# Design review: a nanobody against SpoVG

The target is the putative septation protein SpoVG from Bacillota: MNVTDVKIRKMNTIGPVKAIASVTIDNEFVIHEVKVVEGPNGIFVAMPSRRTADGKYRDIAHPVSPEARALVTGIVLETYERAKSSLLSSVGI

The starting nanobody, numbered sequentially along its chain: QVQLQESGGGLVQPGGSLRLSCAASGFTFRYYGMSWVRQAPGEGREWVSDIGILEEYTYYADSVKGRFTIARDNVKNTLYLLMDSLKSDDTAVYYCARISGGIRRRGAFDYWGQGTQVTVSS

A model of the two together, with the target as the first chain:
């Protein structure tokens, strides 16, 4: 499985959701609303989810294996960090 | 079972060069970012360099920037650290580490190698 594109759709400087991204897998399938979230234990990637009738959140799409989770999470975070650094550099320093 | 095995350390004069290698097994190497961390005698561990899953994403501590180069070979499942213009302050045990695939904090590593000794002496 290859992540063939990550597109940062929105970046936020305020609040816990720092970015919203779209992830393309094998040039054939896209997952929208993947979020970069800053929590109390560090930064992580949240899959798109929906609140169910029992009040719990359920992911609409998610990696099944630990290694697939590591790949998707890792590439999204790497793309976000690069985009964040590039934005800061464009301020003229 | 995840295993990381460093090699290539040794004794070198100031201004010299070394290439460290880290052979990875027991996991899908190309799915993870990788790191080098060093520990000088009597000191805490010091982050040296990261390489991303996307190998063009490289990061260096200020103390080694311009002298060290991190690289990876996803065919051979091997991480490298090319060290040039070595100084006595570079004397340390160098560890290969896997960057955590879950919640990330800067410097969050879930597996470590045994280390390889680099000694820079005049």
């Amino acid at each position: 499985m290859n992540v063939t594109d990550v597109k940062i759709r929105k970046m936020n400087t305020i609040g816990p959701v720092k970015a919203i991204a779209s992830v393309t897998i094998d040039n054939e399938f896209v997952i929208h609303e993947v979020k970069v979230v800053e929590g109390p234990n560090g930064i992580f990637v949240a899959m798109p989810s929906r609140r169910t009738a029992d009040g719990k959140y359920r992911d609409i799409a998610h990696p099944v294996s630990p290694e697939a989770r590591a790949l998707v999470t890792g590439i999204v975070l790497e793309t976000y960090e690069r985009a964040k650094s590039s934005l800061l550099s464009s301020v003229g320093i | 079972q995840v295993q990381l095995q460093e090699s290539g350390g040794g004794l070198v004069q100031p201004g010299g060069s070394l290439r460290l290698s880290c052979a990875a097994s027991g996991f899908t190497f190309r799915y993870y970012g990788m790191s080098w961390v060093r520990q000088a005698p009597g000191e805490g561990r010091e982050w040296v360099s990261d390489i991303g899953i996307l190998e063009e994403y490289t990061y260096y501590a200020d103390s080694v920037k311009g002298r060290f180069t991190i690289a990876r070979d996803n065919v051979k499942n091997t991480l490298y650290l090319l060290m040039d213009s070595l100084k006595s302050d570079d004397t340390a045990v160098y560890y290969c580490a896997r960057i955590s695939g879950g919640i990330r904090r800067r410097g969050a590593f879930d597996y470590w190698g045994q280390g390889t000794q680099v000694t820079v002496s005049s």

All structures and changes in binding are computed predictions, and none has been confirmed by measurement.

## Design 1

The edit is glycine 101 to serine in the binder's CDR3, where glycine only grazes target Arg69, Ala70 and Thr73. It is predicted to be a wash, so the starting sequence remains the working design.

Ser101 rests against target Ala70, while packing shifts around binder Ile53, Leu54 and Ile103. A small side chain seems to fit here without adding much.

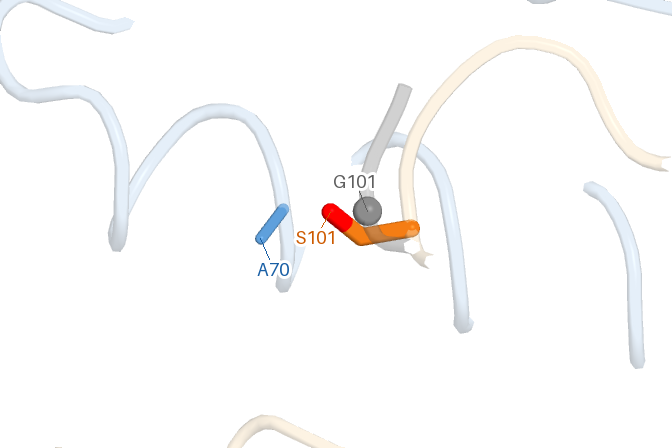
Glycine 101 to serine beside target Ala70, with the old residue in gray, the new in orange and the target in blue. These views use one predicted model apiece and draw its polar contacts as dashes; the discussion ignores those that don't recur across predictions.

## Design 2

This design combines phenylalanine 27 to tyrosine, arginine 30 to tyrosine, arginine 104 to asparagine and arginine 105 to glutamine. Binder Phe27 brushes target Glu67, and Arg30 hydrogen-bonds to target Asn2. Arg104 pairs backbones with target Ile43 and touches target Leu77, while Arg105 bonds to the backbone of target Asn41.

Against the working design, the variant loses heavily on predicted affinity and is dropped. No reliable bound structure emerges, and the loss cannot be assigned to any single edit.

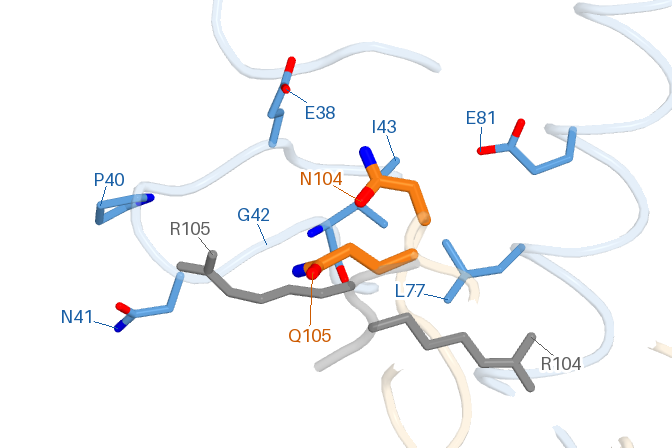
Arginine 104 to asparagine and arginine 105 to glutamine, laid onto the earlier pose near target Asn41, Ile43 and Leu77.

## Design 3

The edit is tyrosine 32 to valine in CDR1, replacing a ring that lies against target Glu67 and Ala70. It is predicted to make the binder far less potent at binding, and Tyr32 stays.

The variant cannot be placed confidently on the target. Short, branched valine probably cannot cover the helix surface that the ring reaches.

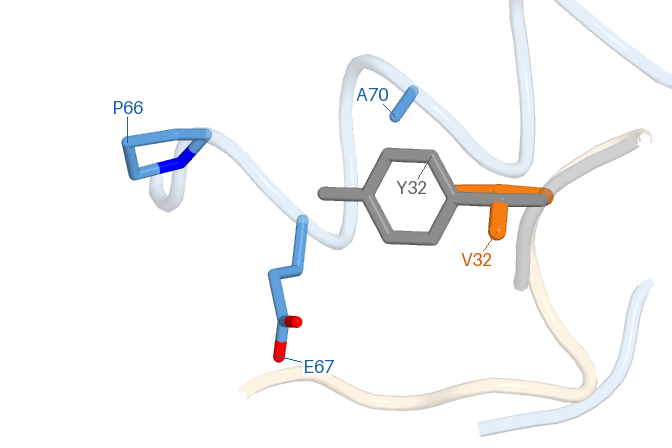
Tyrosine 32 to valine, laid onto the earlier pose beside target Pro66, Glu67 and Ala70.

## Design 4

The edit is phenylalanine 27 to histidine, at a CDR1 position with only glancing contact to target Glu67. The computed outcome is a large loss of binding, so the edit is set aside.

No convincing pose results, and so light a contact does not explain the loss. Phenylalanine may support the shape of CDR1 in a way that the smaller, more polar histidine cannot.

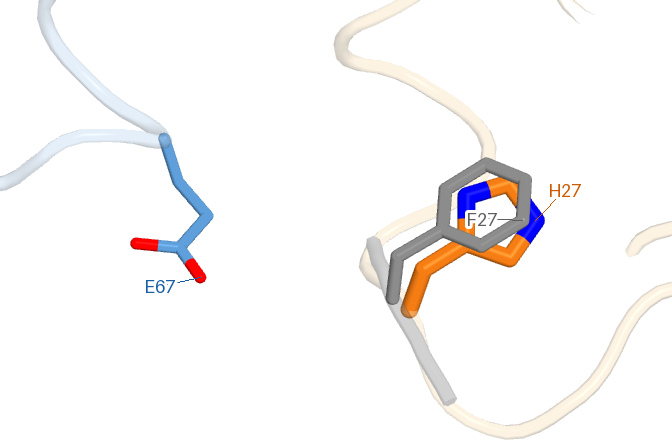
Phenylalanine 27 to histidine near target Glu67.

## Design 5

The edit is glutamate 56 to aspartate, shortening a CDR2 side chain that just reaches target Arg82. With it, predicted affinity climbs, and this becomes the working design.

Asp56 also only grazes that arginine, but binder Leu54 now nestles against target Ile75, Glu78 and Arg82. Since the charge is unchanged, the shorter side chain may help by letting the loop settle against the helix.

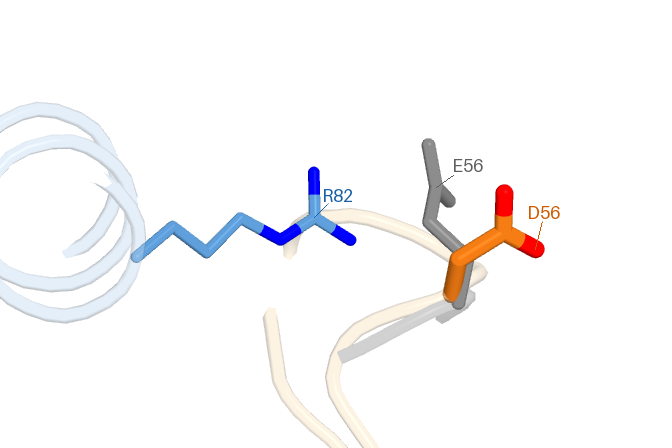
Glutamate 56 to aspartate near target Arg82.

## Design 6

The edit is phenylalanine 27 to valine, replacing the CDR1 ring that skims target Glu67. Predicted binding suffers badly, and Phe27 stays.

There is no dependable pose to inspect. Taken with the histidine result, this suggests that neither a ring nor hydrophobicity alone is enough, and that the loop needs phenylalanine's nonpolar bulk.

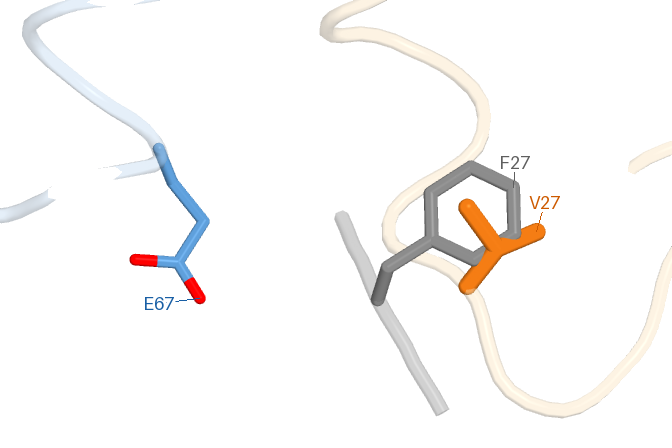
Phenylalanine 27 to valine near target Glu67.

## Design 7

The edit is leucine 54 to arginine in CDR2. The leucine lies against target Ile75, Glu78 and Arg82, and its backbone hydrogen-bonds to that glutamate. The change is a predicted improvement and joins the working design.

Arg54 keeps the backbone bond, forms a salt bridge with target Glu78, and hydrogen-bonds to target Thr79 and the backbone of target Ile75. A long, positive side chain probably suits this acidic stretch of helix, satisfying polar groups that leucine can only cover.

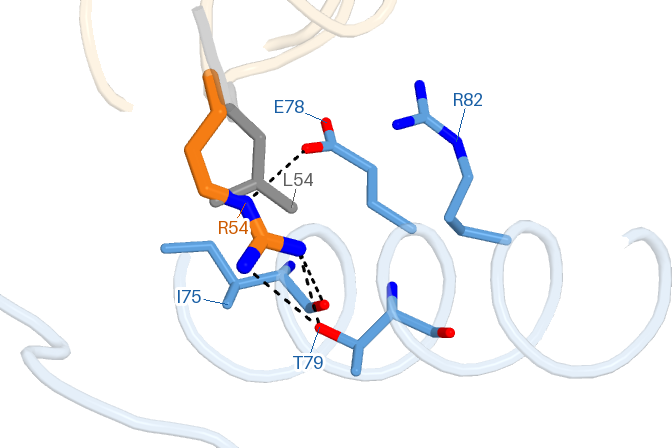
Leucine 54 to arginine among target Ile75, Glu78, Thr79 and Arg82.

## Design 8

The edit is arginine 104 to glycine in CDR3. The arginine pairs its backbone with the target strand at Ile43 and leans on target Leu77. The variant ties with the working design on predicted affinity and is not carried forward.

Gly104 makes no lasting contact, and binder Ile103 trades target Phe44 for Glu81. That rearrangement may compensate, or the arginine's contacts may contribute little.

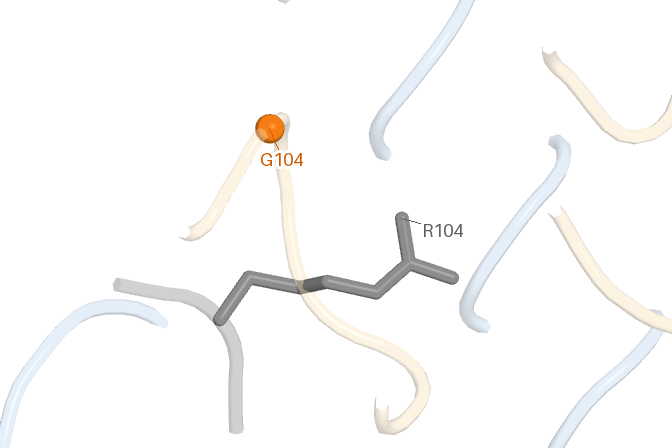
Arginine 104 to glycine, with the old binder laid onto the new pose and no target residue close enough to draw.

## Design 9

The edit is arginine 30 to glutamine in CDR1, where arginine hydrogen-bonds to target Asn2. It is expected to leave the binder less potent at binding, so Arg30 stays.

Gln30 finds no stable partner, and binder Ile103 loses its contact with target Phe44. Glutamine can form hydrogen bonds but is probably too short to reach the target's N-terminus.

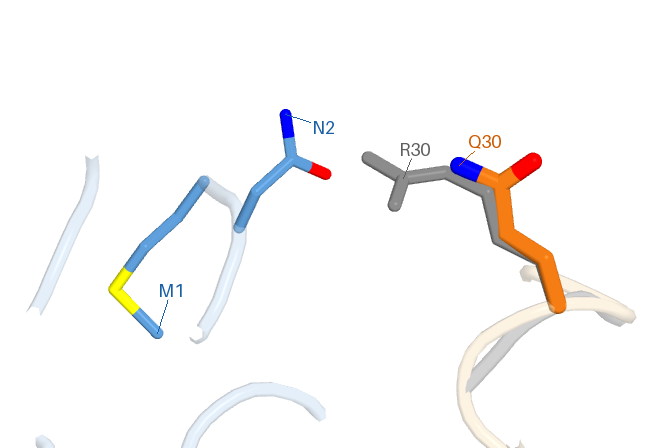
Arginine 30 to glutamine near target Met1 and Asn2.

## Design 10

The edit is isoleucine 103 to tyrosine, at a CDR3 position resting on target Asn41, Gly42 and Phe44. The modelled outcome is no real change in binding, and the working design keeps isoleucine.

Tyr103 retains the contacts with target Gly42 and Phe44, though not Asn41. This patch appears to accept a larger side chain without rewarding it.

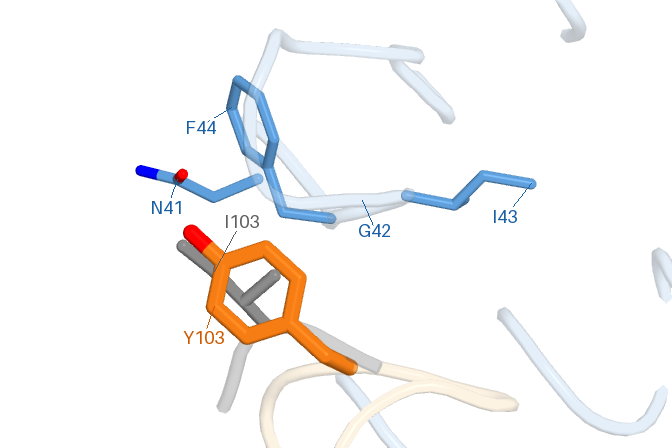
Isoleucine 103 to tyrosine beside target Asn41, Gly42, Ile43 and Phe44.

## Design 11

The edit is glutamate 55 to glycine, at a CDR2 position with no persistent target contact. Here predicted affinity falls sharply, and Glu55 stays.

Gly55 has no steady contact either, but neighbouring Arg54 loses its salt bridge and backbone bond to target Glu78, along with its bond to target Ile75. Glycine's flexibility may disturb the loop shape that presents the arginine.

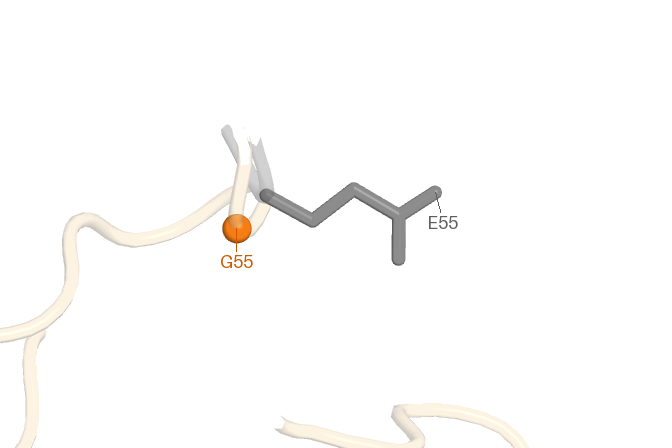
Glutamate 55 to glycine, with no target residue close enough to draw.

## Design 12

This design combines glycine 52 to arginine in CDR2 with serine 100 to histidine, glycine 101 to proline and glycine 102 to glutamate in CDR3. Ser100 has no steady partner. Gly52 grazes target Glu78, Gly101 skims target Arg69, Ala70 and Thr73, and Gly102 brushes target Ile43 and Thr73. Predicted binding improves, and all four edits enter the working design.

Arg52 lies against target Glu78 and forms a salt bridge with target Glu81. Pro101 meets target Ala70, Glu102 meets target Arg69, and His100 stays unengaged. Among other shifts, binder Tyr32 gains a hydrogen bond to target Glu67, while Arg54 loses its bond to target Ile75. Complementary charges and stiffer loops may both help, but no edit's share is isolated.

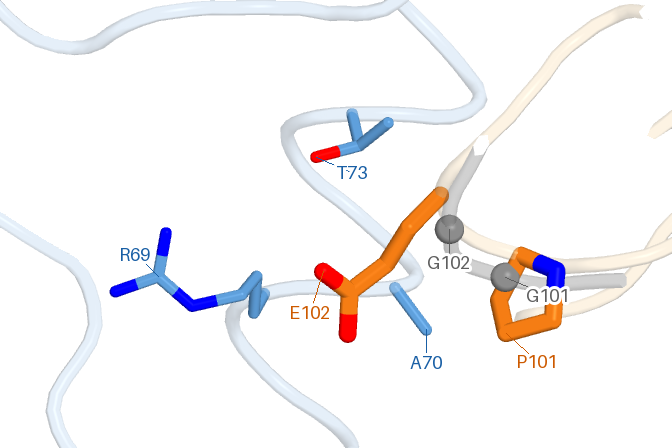
Glycine 102 to glutamate and glycine 101 to proline beside target Arg69, Ala70 and Thr73.

## Design 13

This design combines arginine 54 to leucine, proline 101 to glycine, glutamate 102 to glycine and alanine 108 to glycine. Binder Arg54 engages target Ile75, Glu78 and Thr79, Pro101 and Glu102 touch target Ala70 and Arg69 respectively, and Ala108 has no regular partner. The combination is predicted to be a major setback and is dropped.

Positions 54, 101 and 102 now only skim the target, and Gly108 remains unengaged. Binder Tyr32, Ile53 and Tyr57 also lose contacts, although Ile53 gains one with target Glu78. The missing salt bridge and a looser CDR3 are plausible causes that this design cannot separate.

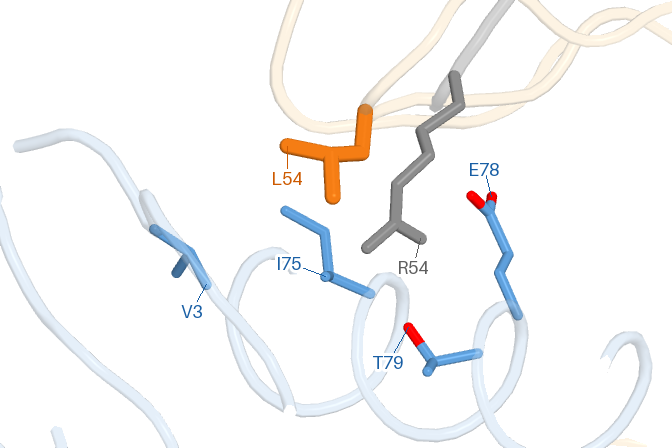
Arginine 54 to leucine near target Val3, Ile75, Glu78 and Thr79.

## Design 14

The edit is arginine 54 to isoleucine in CDR2. The arginine touches target Ile75, forms a salt bridge with target Glu78 and hydrogen-bonds to target Thr79. Against the working design, the variant loses on computed affinity by a wide margin, so Arg54 stays.

Ile54 keeps only the backbone bond to target Glu78, and binder Ile53 exchanges target Leu71 for Glu78. As with leucine, a hydrophobic side chain seems unable to match arginine's charge and reach.

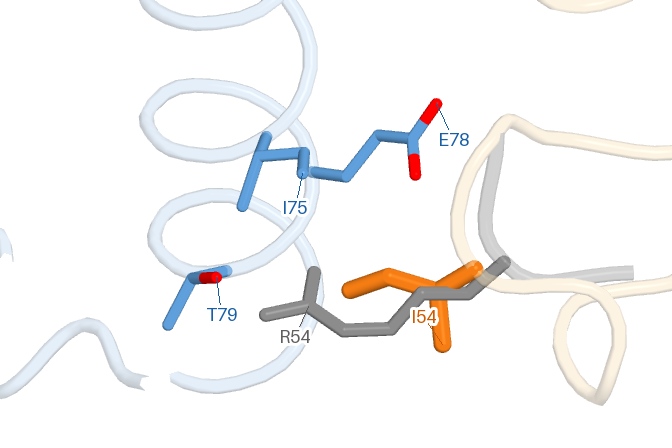
Arginine 54 to isoleucine beside target Ile75, Glu78 and Thr79.

## Design 15

The edit is tyrosine 31 to glutamate in CDR1. The tyrosine hydrogen-bonds to the backbone of target Met1 and covers target Glu67 and Leu71. The change is predicted to render the binder much less potent at binding and is not kept.

No trustworthy pose is found. Glutamate removes the aromatic surface and would put a negative charge beside target Glu67, both likely penalties.

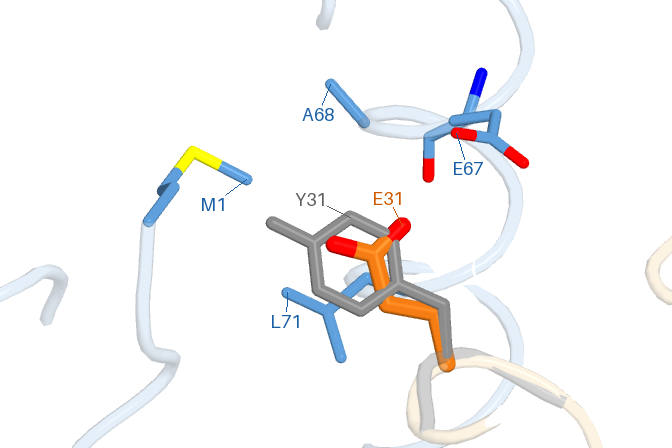
Tyrosine 31 to glutamate, laid onto the earlier pose near target Met1, Glu67 and Leu71.

## Design 16

This design combines threonine 28 to aspartate, tyrosine 57 to aspartate, threonine 58 to asparagine and tyrosine 59 to phenylalanine. Binder Thr28 hydrogen-bonds to target Glu67 through both backbone and side chain. Tyr57 rests on target Glu78 and Arg82, while binder Thr58 and Tyr59 just brush that arginine. Predicted binding suffers severely, and the working design stands.

The variant has no reliable pose. Each new aspartate would face a target glutamate, so repulsion is plausible, but none of these edits is tested alone.

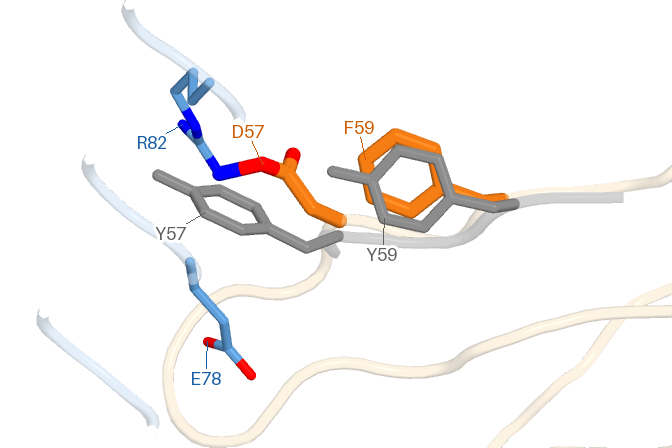
Tyrosine 57 to aspartate and tyrosine 59 to phenylalanine near target Glu78 and Arg82.

## What this target wants from a binder

Design 12 ranks highest, with predicted binding far better than the start. It carries Asp56 from design 5, Arg54 from design 7, and its own Arg52, His100, Pro101 and Glu102.

Its sequence: QVQLQESGGGLVQPGGSLRLSCAASGFTFRYYGMSWVRQAPGEGREWVSDIRIREDYTYYADSVKGRFTIARDNVKNTLYLLMDSLKSDDTAVYYCARIHPEIRRRGAFDYWGQGTQVTVSS

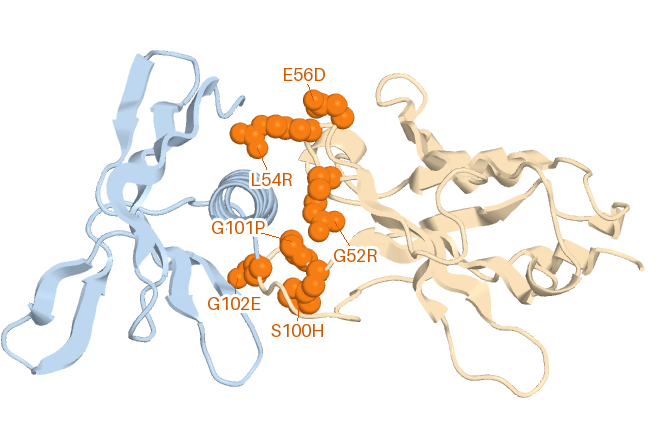
The final complex, with the target in pale blue, the binder in pale orange and side chains that differ from the start as orange spheres.

The predictions favor a binder that follows the target helix from Glu67 to Arg82. Around target Glu67, Ala70 and Leu71, they favor the aromatic Tyr31 and Tyr32 of CDR1, with Thr28 supplying hydrogen bonds and the long Arg30 reaching target Asn2. At target Glu78 and Glu81, they favor positive charge from CDR2, flanked by packing from binder Ile53 and Tyr57. Single edits support Arg54, whereas Arg52 and the CDR3 edits are supported only as a group.

Binder positions 103 and 104 look more forgiving, at least before CDR3 is altered in design 12. The predictions argue against hydrophobic replacements at binder position 54 and against acidic side chains facing the target's glutamates. They also favor keeping binder Phe27 and avoiding glycine at position 55: both sites have little contact with the target, but probably shape the loops that bind it.